Nanobody edits against a Pontibacter N-acetyltransferase

The starting design is a nanobody (VHH) that sits across a loop and a helix of its target, an N-acetyltransferase from Pontibacter. All structures and binding effects here are computed estimates and would need confirming by experiment.

Target sequence: MEFLIRLATPQDMPWINAQYRTVQFQESELHHEIILLATNGGQPAGMGRLVKVSDEVLELGGMFVCEPYRGSGLARKLVKALLEKAGPKTIYCLPFAHLRAFYESCGFEPVADHASVPGKVLEKWTWCNQTYPDKTLLLTQQT

Starting design: QVQLQESGGGLVQAGGSLRLSCAASGNISSRDPVGWYRQAPGKEREFVAAIFRGGNTIYADSVKGRFTISRDNAKNTVYLQMNSLKPEDTAVYYCASGYGEYWGQGTQVTVSS

Computed backbone of the complex, before any changes:
Amino acid sequence: MEFLIRLATPQDMPWINAQYRTVQFQESELHHEIILLATNGGQPAGMGRLVKVSDEVLELGGMFVCEPYRGSGLARKLVKALLEKAGPKTIYCLPFAHLRAFYESCGFEPVADHASVPGKVLEKWTWCNQTYPDKTLLLTQQT
Amino acid sequence: QVQLQESGGGLVQAGGSLRLSCAASGNISSRDPVGWYRQAPGKEREFVAAIFRGGNTIYADSVKGRFTISRDNAKNTVYLQMNSLKPEDTAVYYCASGYGEYWGQGTQVTVSS
Repeated sequence: MEFLIRLATPQDMPWINAQYRTVQFQESELHHEIILLATNGGQPAGMGRLVKVSDEVLELGGMFVCEPYRGSGLARKLVKALLEKAGPKTIYCLPFAHLRAFYESCGFEPVADHASVPGKVLEKWTWCNQTYPDKTLLLTQQT
Repeated sequence: QVQLQESGGGLVQAGGSLRLSCAASGNISSRDPVGWYRQAPGKEREFVAAIFRGGNTIYADSVKGRFTISRDNAKNTVYLQMNSLKPEDTAVYYCASGYGEYWGQGTQVTVSS
């Protein structure tokens, strides 16, 4: 399998947001997000996003890999590409608990001091734990 | 500032229906989800349903199939249609936005047997 990873275009957004609906994630918008789409032979294979929290803080999320490509290493390639796009910013991610080992292998770590977390990130993390049935972690990476 | 006002609560017999409304005033983030929560006497507040700006929805398992959340962007209002009501649905229902930053004062729903 050879994946091409590129910036999403407006034409990609209906497909991307249809997938987010199936997993009950918030829809993405190109206006305030960097969205990467992976393709295999021209077919959509997966995506992920960086959402702006502030000038210095981003949230990495919206990780989705199509079923035929699960276990292929595509999620790791997408996270790596997103981290390169992020540059020298503080990055948070809010993954479900069963994904801890994966995100920690990508350089994320548990937040040591919740008082240092921007309020919007902390509120979203609390909300996710009240809303989704699976436990949501709060992880960070700084450069 | 965002202000949220719930309405539509009341007394209804089991098996009946109610529609709750959450009218928002002031500036709100169009991206933040709007949700319904409920609190029965002596219990912790629990999640009921949420709707994102783009229309994606989330439901608690206990209400899935019976409750429908929707929004009317022109009226800046979110609705909770509650069908097949059970006595266990008796609670004060709260509307919230901004991931819990803004809350309404609540509306009482009482379902009699």

Numbering runs sequentially along each chain, with no antibody scheme. On the loop side, binder R31 in CDR1 hydrogen-bonds through its backbone to target Q26 and forms a salt bridge with E33. In CDR2, R53 pairs with target E29, G55 hydrogen-bonds to E27, and N56 to R21, F25 and E27. On the helix side, binder P33, Y37, F52 and Y99 surround target W127, while F47 and I58 rest on T131. Binder E101 lies near target E123. Each step edits the working design, meaning the best one so far.

Step 1. The short version for S30T/N56A/E101T: likely much worse binding. The model cannot place this variant with confidence, so its contacts are unknown. Binder S30 has no steady contact to lose, alanine at 56 cannot make the asparagine's side-chain hydrogen bonds, and threonine at 101 removes a negative charge near target E123. No one edit can be blamed, and none is kept.

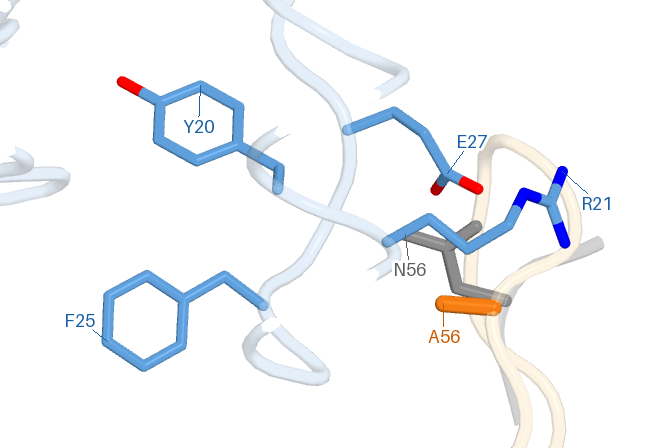
N56A laid onto the earlier pose near target R21, F25 and E27, with the old side chain gray, the new one orange and target residues blue. These views use one predicted model apiece and draw its polar contacts as dashes; only those that persist from model to model count as bonds in the text.

Step 2. Variant E101R has increased predicted affinity relative to the working design. The original CDR3 glutamate sits close to target E123, another negative charge, whereas the arginine forms a salt bridge with it. Turning repulsion into attraction is the likely source of the gain. Binder R31 also picks up a salt bridge with target E29. E101R is carried forward.

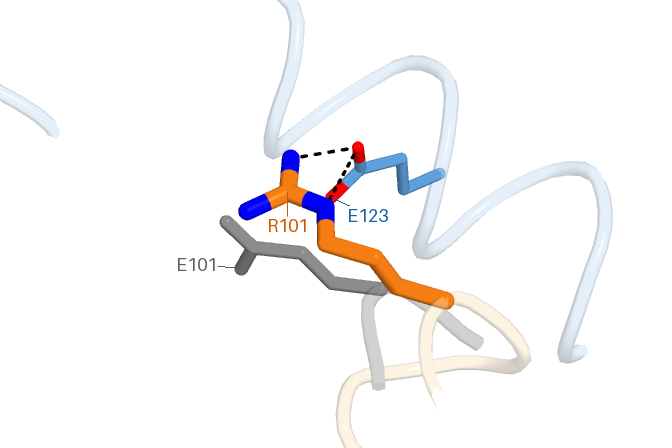
E101R beside target E123.

Step 3. By the model's reckoning, the I58F variant is a much weaker binder than the working design. In CDR2, isoleucine lies against target Q24, W127, T131 and Y132, and phenylalanine keeps these except for W127. Nearby contacts shift too: binder G55 loses its hydrogen bond to target E27, N56 bonds to the backbone of R21 in place of its earlier bond there, and F52 moves from F25 to Q24. The ring may fit poorly with CDR2 as it stands. I58 stays.

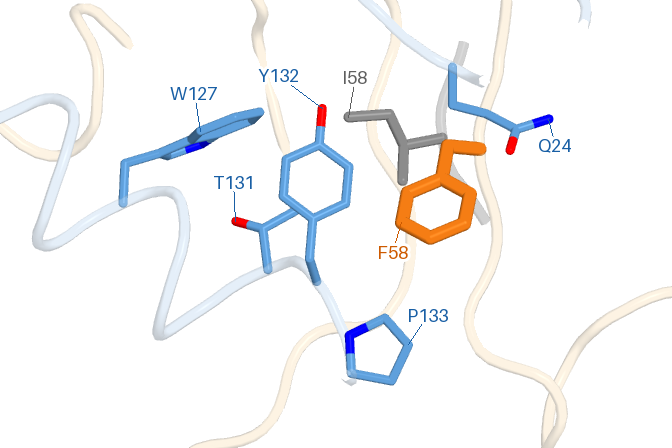
I58F among target Q24, W127, T131 and Y132.

Step 4. The G54A/T57S/Y99S variant is predicted to show far weaker binding than the working design. No reliable pose emerges. Binder G54 and T57 only graze the target, but Y99 in CDR3 covers target E123, K124 and W127, a surface too broad for serine. That loss is a plausible cause, though it is not tested alone. The edits are dropped.

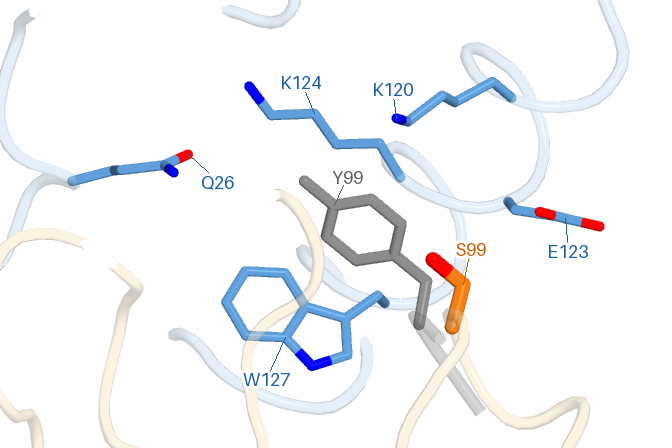
Y99S laid onto the earlier pose near target E123, K124 and W127.

Step 5. Relative to the working design, R31K is predicted to disfavor complex formation. The CDR1 lysine keeps the backbone hydrogen bond to target Q26 and touches target H32, but loses the arginine's salt bridges with E29 and E33. It may be paying to hold a charge at the interface without a partner. R31 stays.

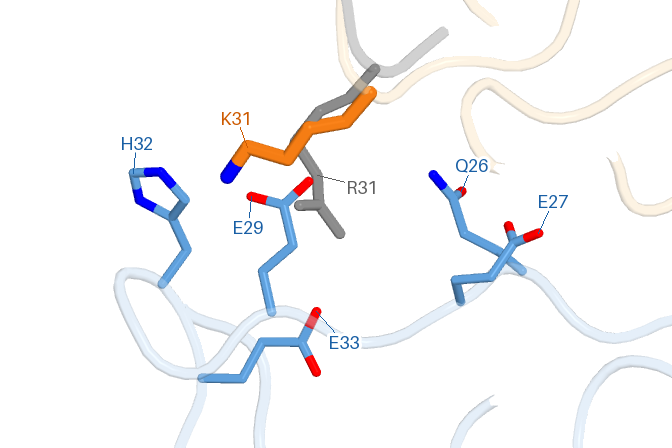
R31K with target Q26, E29, H32 and E33.

Step 6. The short version for G100L: likely better binding. Glycine at this CDR3 position makes no steady contact, while leucine lies against target W127 and Q130. The gain probably comes from covering more of the tryptophan's ring with a nonpolar side chain. G100L joins the working design.

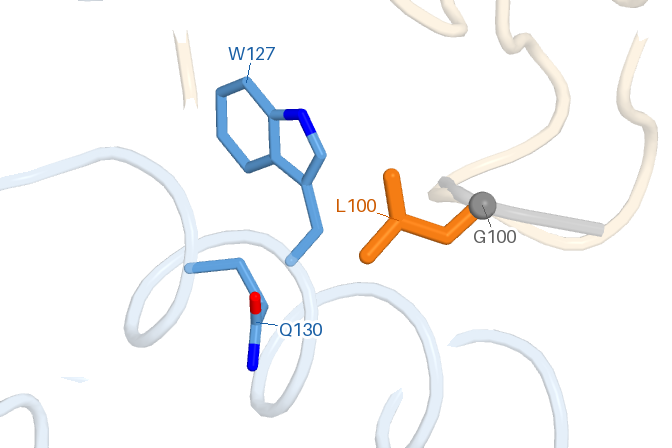
G100L beside target W127 and Q130.

Step 7. Variant V34M/N56A/I58F shows increased computed affinity over the working design. Binder position 34 has no steady target contact before or after. A56 gives up the hydrogen bonds to target R21 and F25 and rests on Q24, and F58 now reaches W127 as well as Q24, T131 and Y132. Binder A50 also meets W127 and D32 bonds to Q26, although Y37 loses its bond to W127. Since I58F alone fares badly, its effect depends on its companions. Perhaps the smaller residue at 56 lets CDR2 settle around the ring, but a role for M34 cannot be excluded. All three edits are kept.

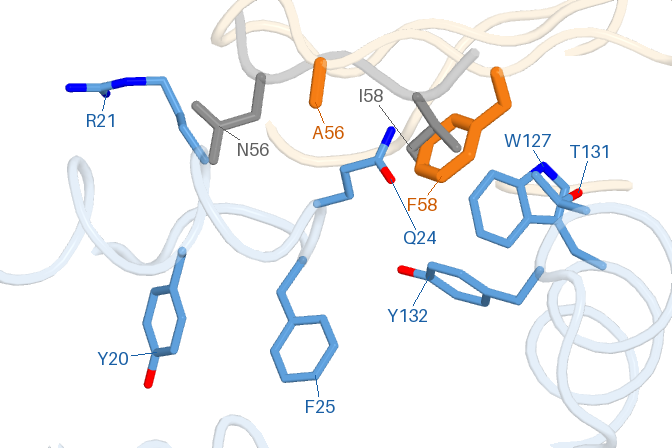
I58F and N56A with target R21, Q24, W127, T131 and Y132.

Step 8. By the model's reckoning, P33L/G54R/Y99E binds far more weakly than the working design. Its position on the target is uncertain. Binder P33 and Y99 both normally touch target W127, and Y99 by now also hydrogen-bonds to Q26. Glutamate at 99 would put a negative charge near target E123, and arginine at 54 would add bulk near R21. Any of these could contribute, and none is kept.

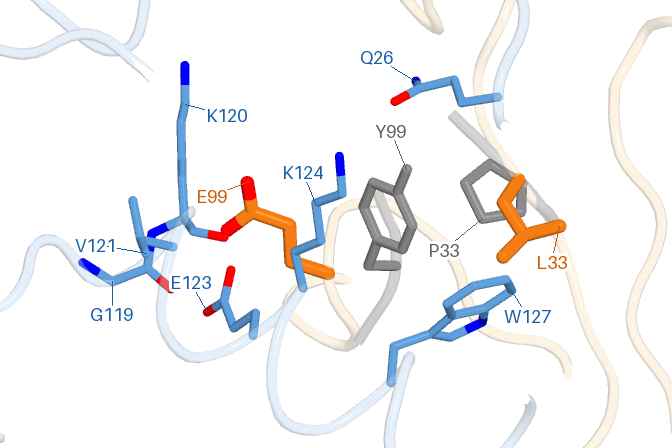
Y99E and P33L laid onto the earlier pose near target Q26, E123, K124 and W127.

Step 9. The R31T/T57A variant is expected to show stronger binding than the working design. Both positions lose contacts: T31 no longer engages target Q26, E29 or E33, and A57 only brushes Q24, where threonine made a backbone hydrogen bond. Elsewhere, binder D32 adds a backbone bond to target Q26, Y37 regains its bond to W127, and L100 reaches E123. Better seating of these residues may outweigh the losses, though the credit cannot be split between the edits. The salt bridges of R31 appear dispensable in this setting. Both edits are carried forward.

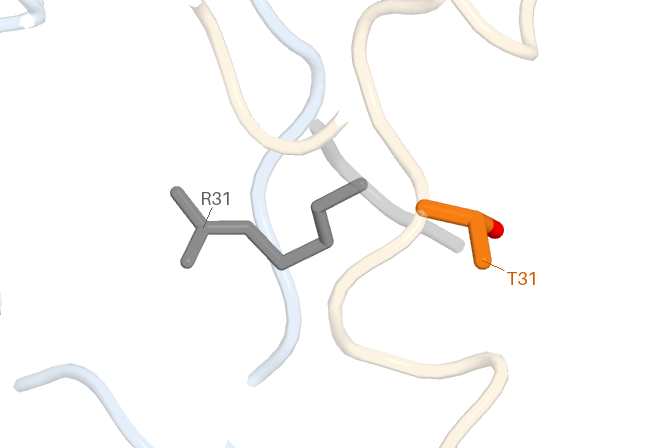
R31T with the old binder laid onto the new pose, and no target residue close enough to be drawn.

Step 10. Relative to the working design, R53K/Y99N seems, in the model, to strongly disfavor complex formation. There is no dependable pose to inspect. Lysine keeps the charge that binder R53 offers target E29, but with different reach and geometry. Asparagine at 99 lacks the ring that lies on target Q26, K124 and W127. Either could matter, and both are dropped.

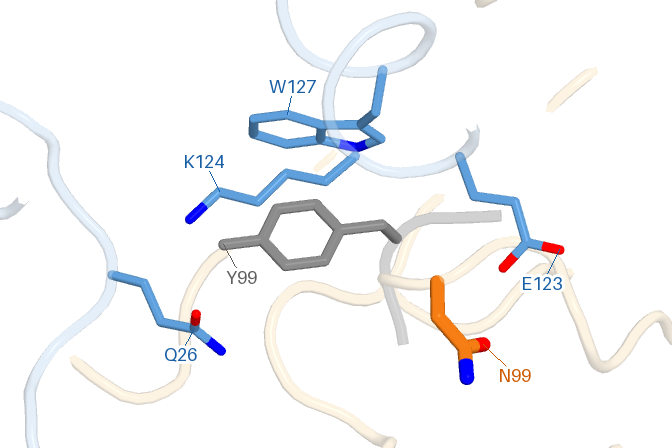
Y99N laid onto the earlier pose near target Q26, K124 and W127.

Step 11. The short version for F52I: likely worse binding. Isoleucine touches the same target residues as the CDR2 phenylalanine, namely Q24, F25, Q26 and W127. However, binder D32 loses its hydrogen bonds to Q26 and Y37 its bond to W127, while R53 gains bonds to the backbone of target E27. The shape of phenylalanine seems to seat the neighboring residues better. F52 stays.

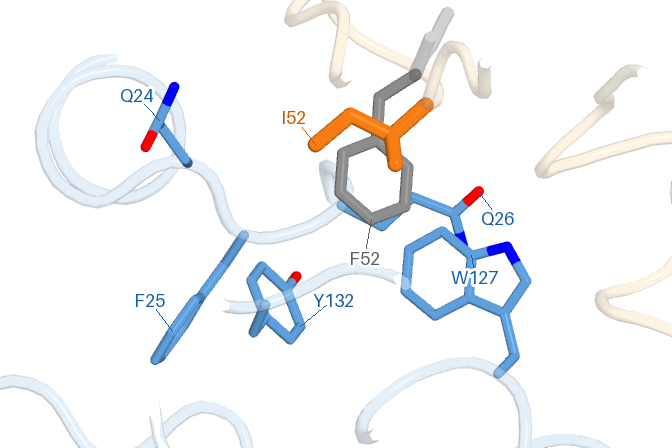
F52I among target Q24, F25, Q26 and W127.

Step 12. Variant F52Y/A57T/F58I has sharply decreased predicted affinity relative to the working design. Binder Y52 gains a hydrogen bond to target Y132 but leaves Q24, and T57 restores its backbone bond to Q24. I58 keeps T131 and Y132 while losing Q24 and W127, and binder A50 also comes off W127. The new hydrogen bonds apparently do not make up for the lost packing. None of the edits is kept.

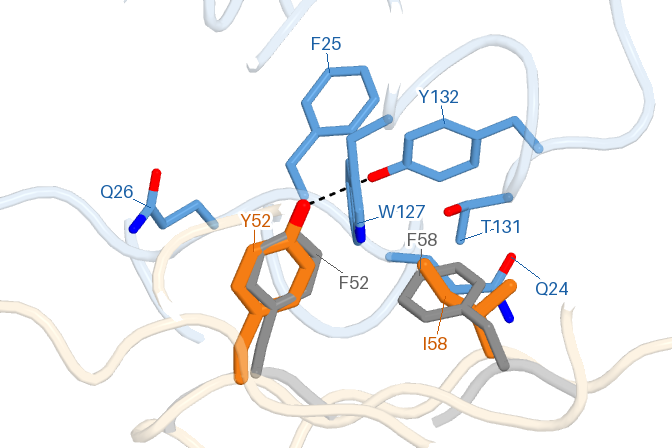
F52Y and F58I with target Q24, W127, T131 and Y132.

Step 13. By the model's reckoning, A56W/Y99W is a far weaker binder than the working design. Both tryptophans touch more of the target, with W56 adding R21 and W99 adding E123. Yet the hydrogen bonds from binder positions 99 and 32 to target Q26 disappear, as does the contact between binder A50 and target W127. The extra bulk may be displacing these contacts. The working design is unchanged.

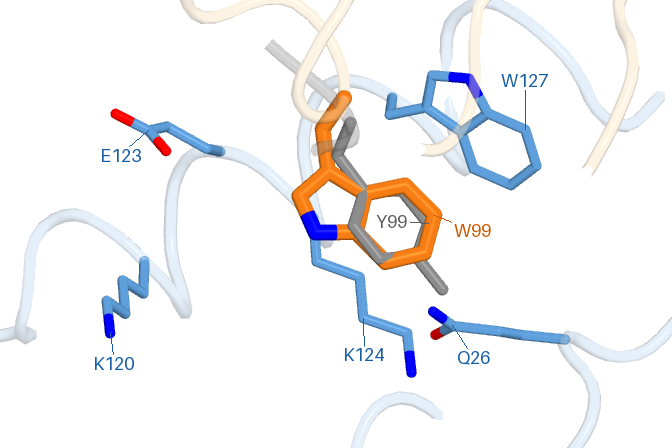
Y99W near target Q26, E123, K124 and W127.

Step 14. The P33Y variant is predicted to show much weaker binding than the working design. The CDR1 proline lies against target W127, and with tyrosine in its place the model finds no convincing pose. As this is the only edit, the loss traces to position 33. The large ring may not fit, or the loop may need proline's rigidity. P33 stays.

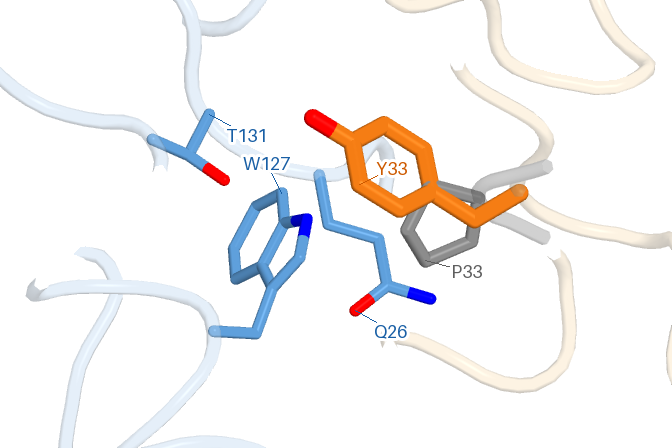
P33Y near target Q26, W127 and T131.

Step 15. Relative to the working design, F58W/L100V is expected to disfavor complex formation. Binder W58 keeps target Q24, T131 and Y132 but misses W127, and the shorter V100 keeps E123 and W127 but not T126. Binder Y37 again loses its hydrogen bond to W127. Both edits thin the packing on the helix, which may explain the decline, and both are dropped.

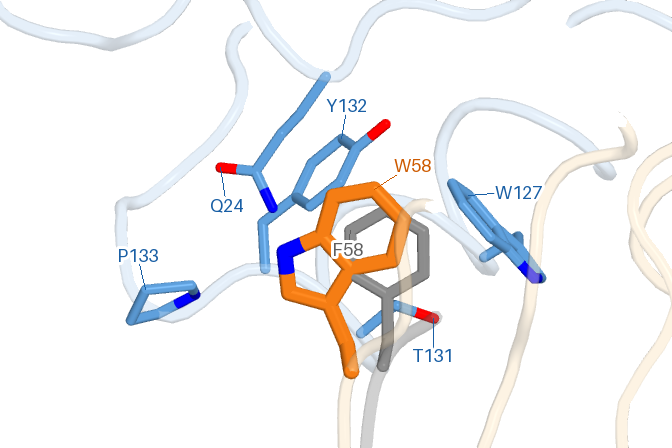
F58W among target Q24, W127, T131 and Y132.

Step 16. The short version for G54D/F58Y/L100H: likely much worse binding. The variant cannot be placed reliably. Aspartate at binder position 54 would bring a negative charge near target E27, while Y58 and H100 would add polar groups where nonpolar side chains meet W127. These are possible causes only, and the working design stands.

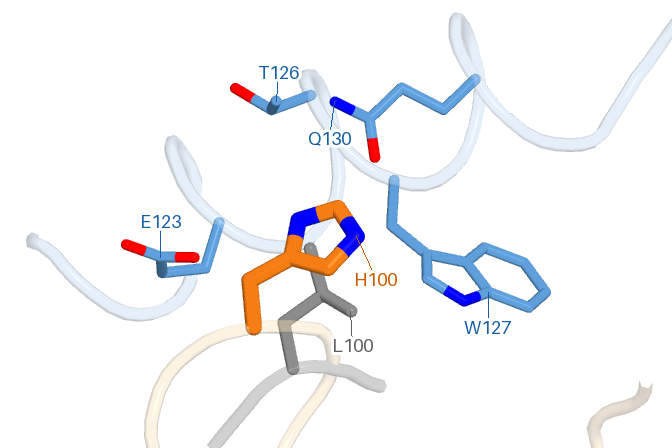
L100H near target E123, T126, W127 and Q130.

Step 17. Variant G54R/Y99F/L100Y has greatly decreased predicted affinity relative to the working design. Again the pose is unresolved. Phenylalanine at binder position 99 lacks the hydroxyl available to bond with target Q26, tyrosine at 100 is bulkier than the leucine on the helix, and arginine at 54 removes glycine's backbone freedom. Their effects cannot be separated, and none is kept.

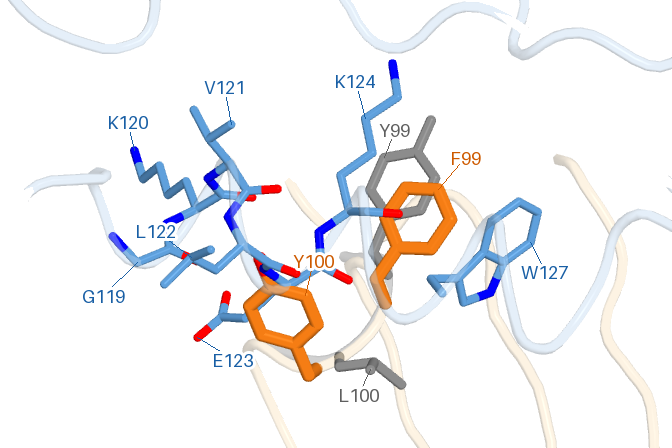
L100Y and Y99F laid onto the earlier pose near target K120, E123, K124 and W127.

The best design overall is the one from step 9, carrying R31T/V34M/N56A/T57A/I58F/G100L/E101R. It is predicted to bind far better than the start, and its modelled interface is confident.

Final design: QVQLQESGGGLVQAGGSLRLSCAASGNISSTDPMGWYRQAPGKEREFVAAIFRGGAAFYADSVKGRFTISRDNAKNTVYLQMNSLKPEDTAVYYCASGYLRYWGQGTQVTVSS

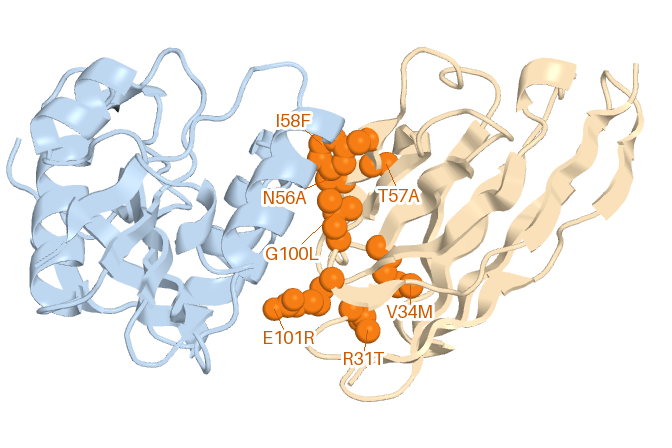
The whole final complex, with the target pale blue, the binder pale orange and side chains that differ from the start as orange spheres.

The predictions favor a binder that encloses target W127 in closely fitting, mostly nonpolar side chains. Here these are P33, A50, F52, F58, Y99 and L100, with a hydrogen bond from framework Y37 and with F47 resting on target Q130 and T131. Single edits support proline over tyrosine at 33, phenylalanine over isoleucine at 52, and leucine over glycine at 100. Phenylalanine at 58 is favored only in context, having arrived with A56 and M34.

Around that core, the predictions favor a positive charge at binder position 101 to pair with target E123, even with target K120 nearby. The best design also keeps R53 opposite target E29, and hydrogen bonds from D32 and Y99 to target Q26. The polar contacts of the original R31 and N56 can be given up in the right combination.

The predictions argue against an acid facing target E123, a bulky ring at binder position 33, and changes that trade packing on W127 for contacts at the rim. Every variant that replaces binder Y99 or G54 is predicted to be far worse, so tyrosine and glycine are the safer choices there, although neither is ever edited alone.